# Tuning a nanobody against SpoVG

The target was SpoVG, a bacterial protein annotated as a putative septation protein. The binding site combined a strand near its N-terminus with a helix and the loop that follows it near the C-terminus. All structures and binding outcomes described here were computed, and none was measured.

Target sequence: MQITDIKIRRIYQDNRLRALVSLTLDGELAVHDIKVIEGPERLFVAMPSRRDDNGTFRDIVHPITSDMRQRVESQILAAYHAYIDALKSTRDIQPKEEAPAENAPAQEE

Starting nanobody: EVQLVESGGGLVQAGGSLRLFCAASGFTSSYSITAWLRQAPGKRREWVATIADNGYTDYADSVKDRFTISRDNAKNTVSLQMNSLKPEDTAIYFCARLDFTITGGSVDLYDYWGQGTQVTVSS

The two are predicted to dock like this:
């Protein structure tokens, strides 16, 4: 089962909830409402969940193998970081039509 | 072929308003982020505002509450509404667009620039 698309649906500032994400599996199944959450030590990925009658949140869609769980988390976090890096880069971007004449005059001697 | 074309610049009195447009054509990327930047004479280019394809917006502190960035998906146009203009807002305004794809954690990213449009705010 292949992750064929990741969409960053929404970004939040100043919130432990950092993003809402959608996955596409095998180009055929979409999973919505995946969350990127800031935990005490690191970001983690929460699968879509529903509160049951006991007040416990239970995932309605989740990976059942450790390999799939690791791939889902690592790819979503990589996509989130790439998206955030692209957003931040707009603050510092410069056009590339300038060919800076920065020579590489110094070589190791 | 991809193009970004800015329009809407001009001369306006302090306290006035202008609306800039950035029209995009020929883009096919899965993700896009568009920003407005400006460059006053003798200064470095400074970031003004950003809008992402998912609707996320962010603004430089100097323009927050006065400028609004927005996107019209039907016209593939990003605009910048500038209110309460000050002489220090005088600059050439550029739109820049980052197009990128994310595949298996890999990112292919390309930036595109418009030609710039002059905004002059007189006292």
């Amino acid at each position: 089962m292949q992750i064929t698309d990741i969409k960053i649906r929404r970004i939040y500032q100043d919130n432990r909830l950092r993003a809402l994400v959608s996955l596409t599996l095998d180009g055929e199944l979409a999973v919505h409402d995946i969350k990127v959450i800031e935990g005490p030590e690191r970001l983690f990925v929460a699968m879509p969940s529903r509160r049951d009658d006991n007040g416990t949140f239970r995932d309605i869609v989740h990976p059942i193998t450790s390999d799939m769980r690791q791939r889902v988390e690592s790819q979503i976090l990589a996509a989130y970081h790439a998206y955030i890096d692209a957003l931040k880069s707009t603050r510092d971007i410069q056009p590339k039509e300038e060919a800076p004449a920065e020579n590489a005059p110094a070589q190791e001697e | 072929e991809v193009q970004l074309v800015e329009s809407g610049g001009g001369l306006v009195q302090a306290g006035g308003s202008l609306r800039l447009f950035c029209a995009a054509s020929g883009f096919t990327s899965s993700y896009s982020i568009t920003a407005w930047l400006r460059q006053a004479p003798g200064k470095r280019r400074e970031w003004v505002a950003t809008i992402a394809d998912n609707g996320y917006t962010d603004y430089a502190d100097s323009v927050k509450d006065r400028f609004t960035i927005s996107r019209d998906n039907a016209k593939n146009t990003v605009s910048l509404q500038m209110n309460s203009l000050k002489p220090e807002d005088t600059a050439i305004y550029f739109c820049a667009r980052l197009d990128f794809t994310i595949t298996g954690g890999s990112v292919d990213l390309y930036d595109y620039w418009g030609q710039g449009t002059q905004v002059t705010v007189s006292s």

Residues are numbered sequentially along each chain, not by an antibody scheme. Every substitution was made in the incumbent, the best nanobody so far.

## Step 1: Tyr31Glu, Thr50Gly, Val107Ile

Following these substitutions, the complex showed impaired predicted binding. In CDR1, Tyr31 had hydrogen-bonded to the backbone of target Ile6 and rested against Lys7 and Tyr83, whereas glutamate kept only Lys7. In CDR2, Gly50 gave up threonine's hydrogen bond and packing with target Thr90, while Ile107 in CDR3 still met target Ala82. Either loss could explain the decline, and the starting design stayed.

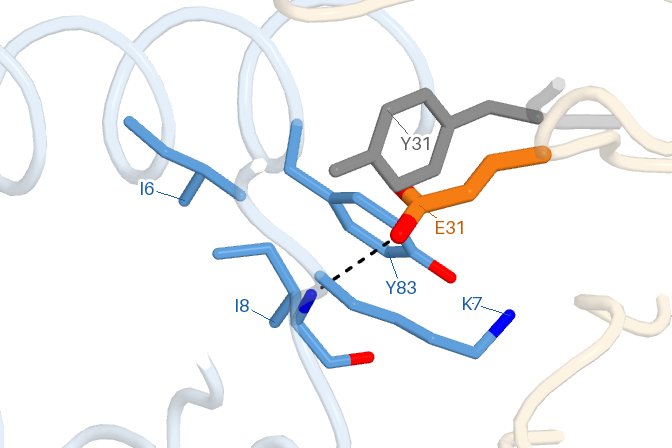
Tyr31Glu, with the old side chain gray, the new one orange, and target Ile6, Lys7, Ile8 and Tyr83 blue. Throughout, dashed lines are the polar contacts of just the one model drawn; a bond that most other predictions lack is treated as absent in the text.

## Step 2: Asn54Asp, Leu98Ile, Val107Pro

This combination badly hurt predicted binding and was dropped. Binder Asn54 had hydrogen-bonded to target Tyr83 and the Ile8 backbone, linking helix and strand. Aspartate lacks the amide's hydrogen-bond donor, and proline may have distorted CDR3, but no reliable pose emerged to check either idea.

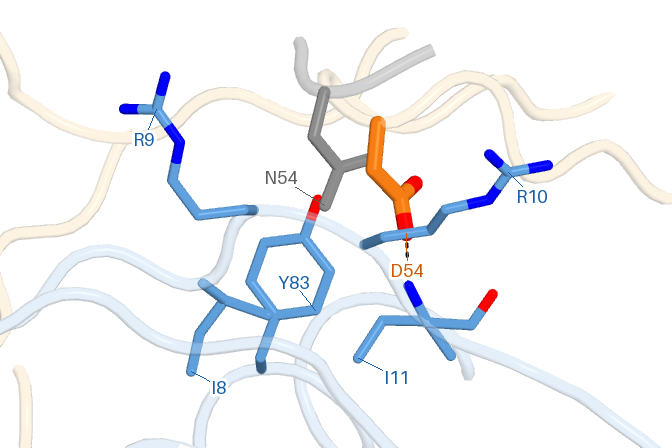
Asn54Asp with target Ile8, Arg9, Arg10, Ile11 and Tyr83.

## Step 3: Tyr56Phe, Gly104Asn, Gly105Leu

Against the incumbent, the predicted result was a tie. Phe56 in CDR2 lost a hydrogen bond to target Gln13 but still lay against Ile11, Gln13 and Leu87, suggesting that the ring mattered more than its hydroxyl. In CDR3, Leu105 reached target Gln75, while Val107 left target Ala82. None of the substitutions was kept.

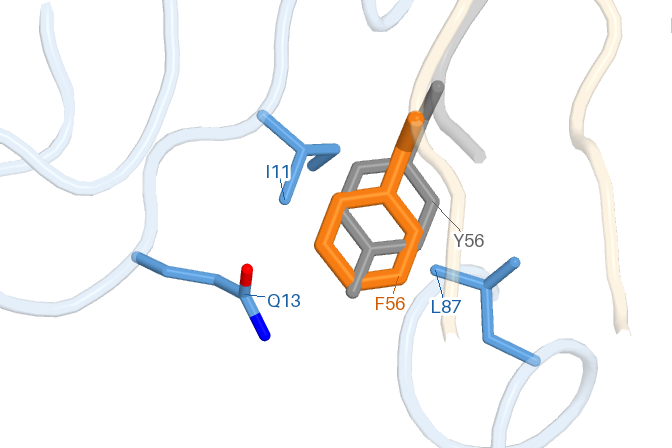
Tyr56Phe with target Ile11, Gln13 and Leu87.

## Step 4: Ser30Asp, Ala52Ser, Thr57Ile

This variant was predicted to bind more strongly than the incumbent and replaced it. The backbone of Ile57 gained a hydrogen bond to target Gln13, as Tyr56 lost its own. Ser52 only grazed target Tyr83, where alanine had packed, and Asp30 made no lasting contact. Elsewhere, binder Tyr31 gained a hydrogen bond to the target's Ile8 backbone, and framework Leu37 met target Ile93. The interface may have settled more favorably, though no single substitution could be credited.

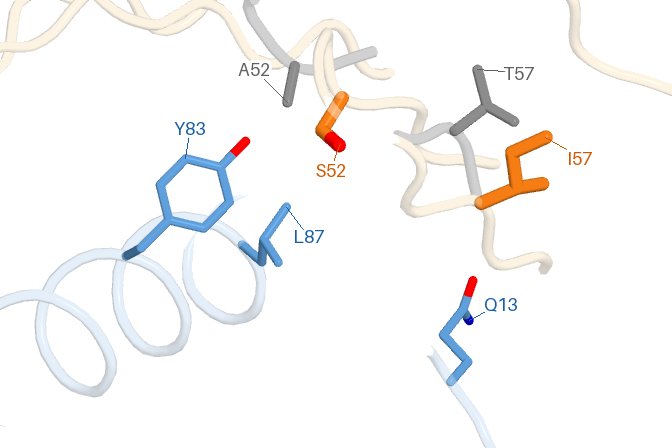
Ala52Ser and Thr57Ile with target Gln13, Tyr83 and Leu87.

## Step 5: Ser52Leu, Ile57Thr, Asp111Ala

There was reason to expect much weaker binding from this set, which was discarded. With threonine restored at 57, the backbone bond to target Gln13 disappeared. Leu52 pressed against target Tyr83, while binder Asp53 and Asn54 lost hydrogen bonds to target Tyr83 and Ile8, respectively, perhaps because leucine crowded CDR2. Binder Asp111 had been only marginally engaged.

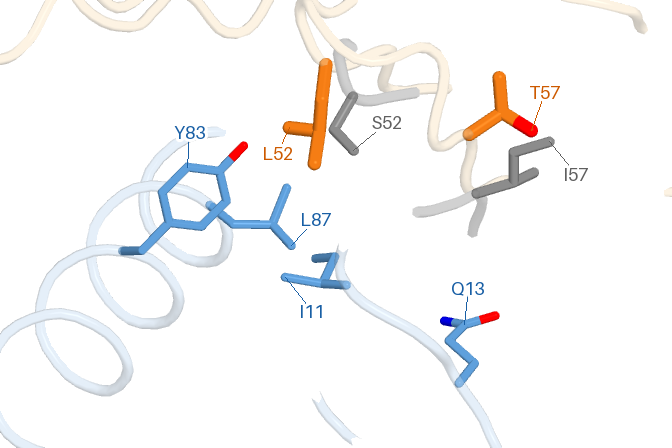
Ser52Leu and Ile57Thr with target Ile11, Gln13, Tyr83 and Leu87.

## Step 6: Asn54Asp, Leu98Tyr, Leu109Gly

In the model, these substitutions seemed to hurt binding severely and were not kept. The variant could not be placed with confidence. The binder's Asn54 amide was again missing, and tyrosine may have been too large where Leu98 had fitted against target Thr90 and Ile93.

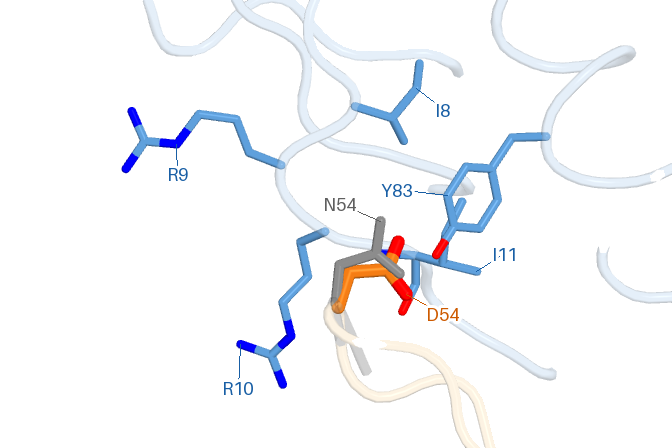
Asn54Asp, overlaid on the earlier design's pose, with target Ile8, Arg10, Ile11 and Tyr83.

## Step 7: Val107Glu

Following Val107Glu, the complex showed improved predicted binding, and the variant became the incumbent. Valine had by now only brushed target Ala82, whereas glutamate packed against it, as binder Phe100 now did too. The longer side chain may reach the helix while leaving its charge in water. The gain came despite binder Asp53 losing its bond to target Tyr83 and binder Ile102 losing some helix packing.

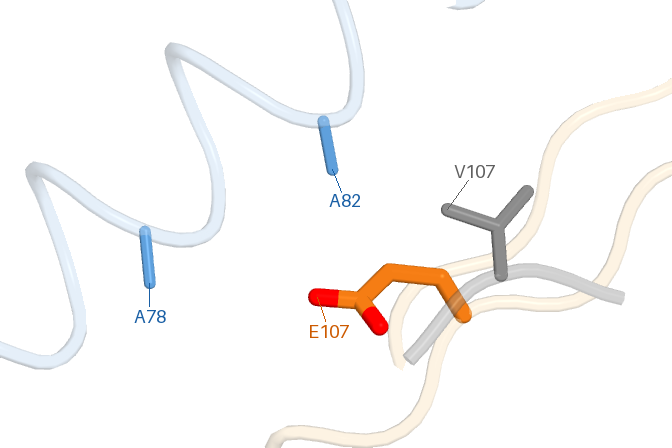
Val107Glu with target Ala78 and Ala82.

## Step 8: Asp53Asn

This CDR2 substitution made no appreciable difference to predicted binding, so the incumbent stayed. Both side chains merely skimmed target Tyr83, which may be why removing the charge mattered little.

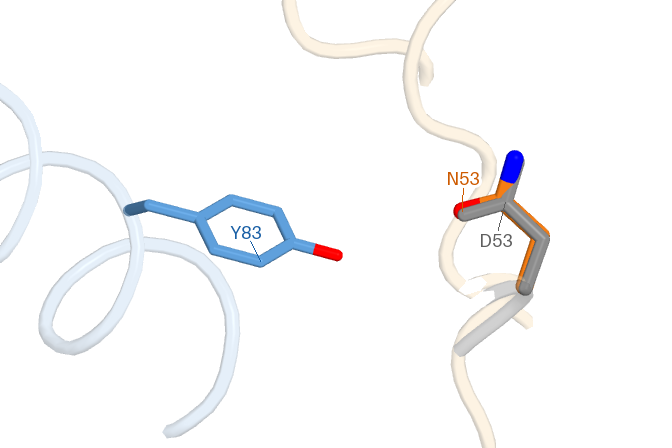
Asp53Asn with target Tyr83.

## Step 9: Tyr56Gln, Ile102Val, Asp111His

In this comparison, the predicted advantage went heavily to the incumbent. Gln56 lacked the ring that had covered target Ile11, Gln13 and Leu87, and Val102 shortened a side chain that had reached target Ala79. Lost packing was a plausible cause, but the variant had no dependable pose.

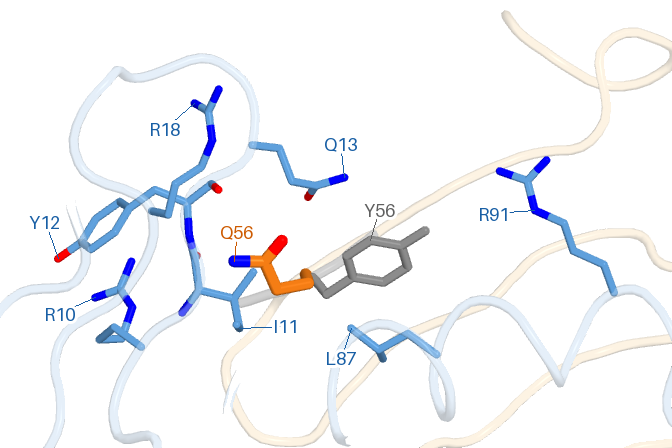
Tyr56Gln, overlaid on the earlier design's pose, with target residues including Ile11, Gln13, Leu87 and Arg91.

## Step 10: Leu98His

This binder was computed to bind more weakly than the incumbent and was set aside. Leu98 in CDR3 had rested on target Thr90, but histidine only grazed Ala86. The nanobody shifted, separating its Ala35, Arg45 and Phe100 from target Thr90, Pro95 and Ala82, respectively. Although other contacts formed, a polar ring apparently suited this spot less well than leucine.

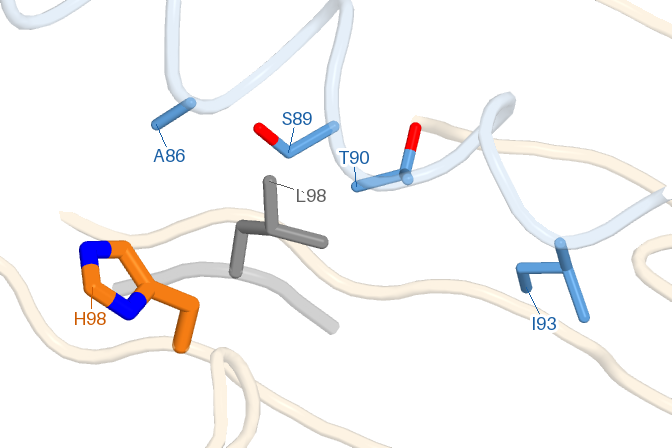
Leu98His with target Ala86, Ser89, Thr90 and Ile93.

## Step 11: Asp53Asn, Asp108Thr, Tyr110His

There was reason to expect stronger binding from these substitutions, and all were carried forward. The contacts did not explain the gain: binder positions 108 and 110 had no stable target partner before or after, and Asn53, neutral on its own earlier, stayed at the fringe of target Tyr83.

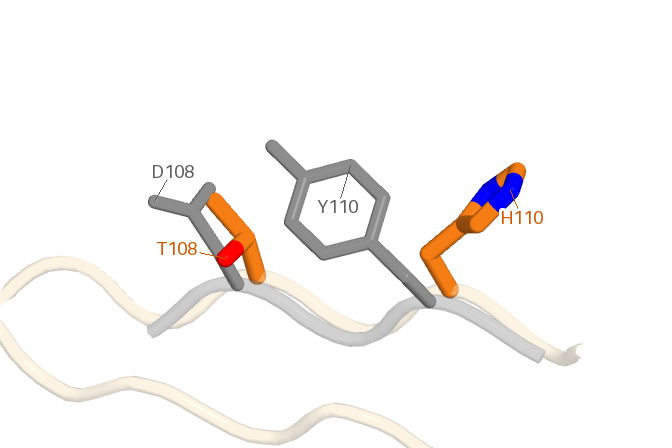
Tyr110His and Asp108Thr, with no target residue near enough to draw.

## Step 12: Tyr31His, Gly55Pro, Phe100Asn

This set seemed to hurt modelled binding greatly and was rejected. His31 preserved tyrosine's contacts, but Asn100 gave up phenylalanine's close fit over target Ala82, Tyr83 and Ala86, a largely nonpolar patch poorly suited to an amide. Pro55 may also have reshaped CDR2, where Asn54 gained strand contacts but Ile57 lost its bond to target Gln13.

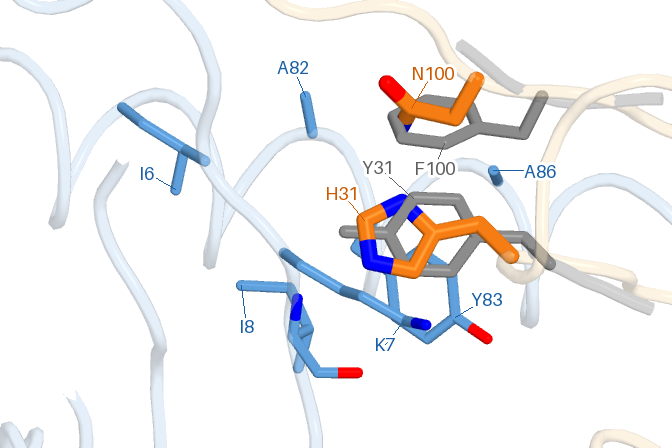
Tyr31His and Phe100Asn with target residues including Ile8, Ala82, Tyr83 and Ala86.

## Step 13: Ile33Val, Asn54Gly, Ile102Arg

Following these substitutions, predicted binding was sharply impaired, and the incumbent stood. Without a trustworthy pose, the causes remained conjectural. Gly54 removed the bridging amide, Val33 offered less bulk to target Tyr83 and Leu87, and Arg102 put a long, charged side chain where isoleucine had met target Ala79.

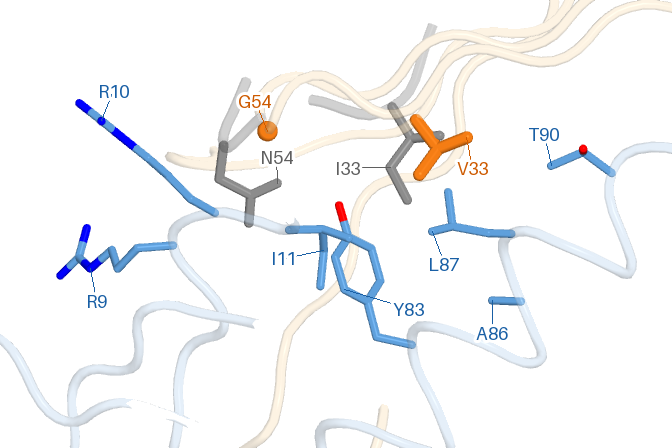
Asn54Gly and Ile33Val with target residues including Arg9, Ile11, Tyr83 and Leu87.

## Step 14: Ile33Trp, Gly55Ser, Ala96Met

This trio greatly hurt predicted binding and was also dropped. No convincing pose was found. Trp33 may have overfilled the space beside target Tyr83 and Leu87, and binder Met96 may have crowded target Ile93.

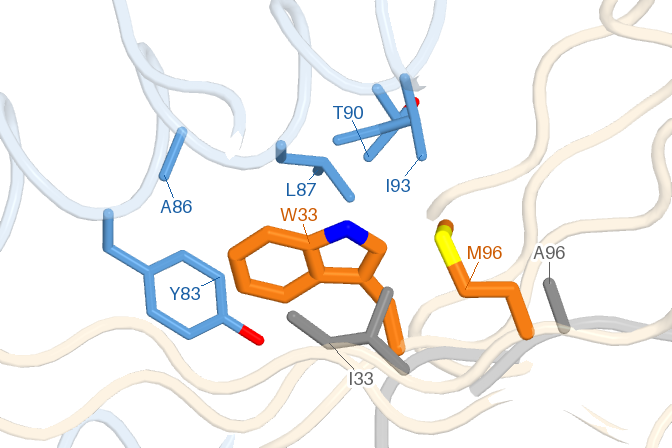
Ile33Trp and Ala96Met with target Tyr83, Ala86, Leu87, Thr90 and Ile93.

## Step 15: Tyr31Asp, Tyr56Lys, Glu107Phe

Against this variant, the incumbent held a large predicted advantage. Asp31 lost tyrosine's hold on target Ile8 and Tyr83. Lys56 barely reached target Gln13 and Leu87 and lost the hydrogen bond to Arg91, whose positive charge may have repelled it. The pose shifted, although Phe107 still met target Ala82.

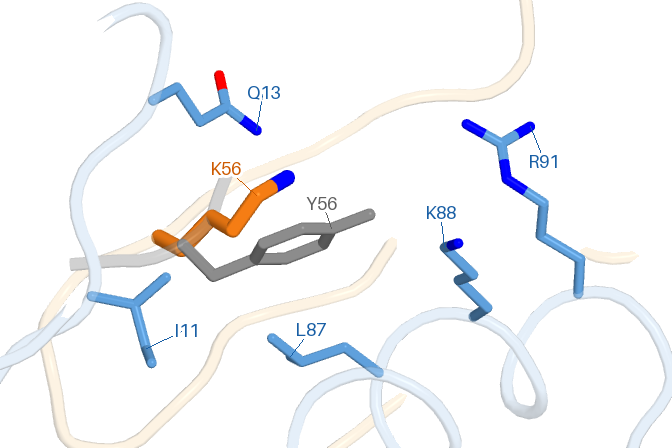
Tyr56Lys with target Ile11, Gln13, Leu87, Lys88 and Arg91.

## Step 16: Tyr56Leu

This binder was predicted to bind far more weakly than the incumbent and was not kept. Leucine retained target Gln13 and Leu87 but lost Ile11 and the hydrogen bond to Arg91. New strand contacts from binder Tyr31 did not compensate. Since phenylalanine had been tolerated in step 3, position 56 appeared to need an aromatic ring's breadth as well as hydrophobicity.

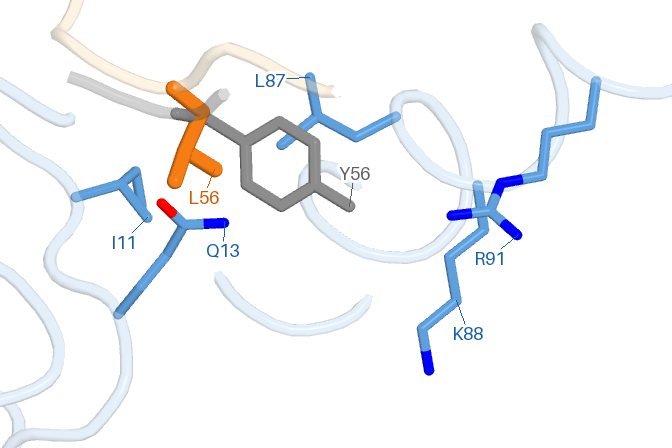
Tyr56Leu with target Ile11, Gln13, Leu87, Lys88 and Arg91.

## The resulting design

The best design came from step 11 and had far better predicted binding than the start. It carried Ser30Asp, Ala52Ser, Asp53Asn, Thr57Ile, Val107Glu, Asp108Thr and Tyr110His.

Final nanobody: EVQLVESGGGLVQAGGSLRLFCAASGFTSDYSITAWLRQAPGKRREWVATISNNGYIDYADSVKDRFTISRDNAKNTVSLQMNSLKPEDTAIYFCARLDFTITGGSETLHDYWGQGTQVTVSS

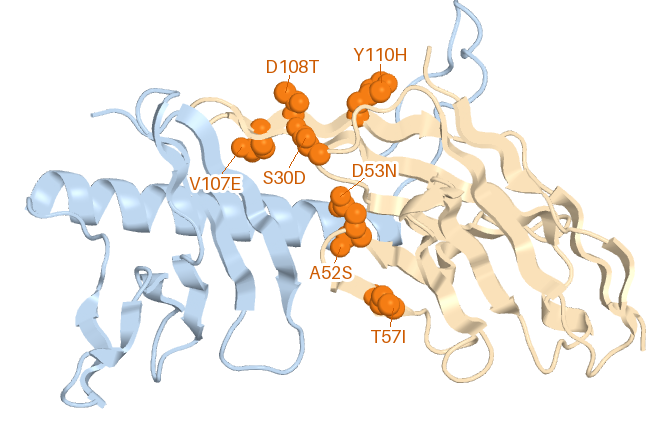
The final complex, with the target pale blue, the binder pale orange, and side chains that differ from the start as orange spheres.

## What SpoVG wants from a binder

The predictions favored a binder that gripped strand and helix together. Single substitutions gave the clearest preferences: tyrosine over leucine at binder position 56, spanning target Ile11 and Leu87; leucine over histidine at 98, against target Thr90; and glutamate over valine at 107, beside target Ala82.

Combined substitutions suggested, less firmly, keeping a ring at binder position 31 and asparagine at 54 to join the target's strand backbone to its Tyr83. They also supported binder Ile33, Thr50 and Phe100 along the helix, a small residue at 52, and Ile57 with its backbone bond to target Gln13. Framework Trp47 and Trp113 covered the target's helix end and following loop, and binder Asp58 formed a salt bridge with target Arg91, but these were never varied.

The predictions disfavored variants that replaced contacting aromatics with nonaromatic side chains, removed the amide at 54, or added substantial bulk at 33, 52 or 98.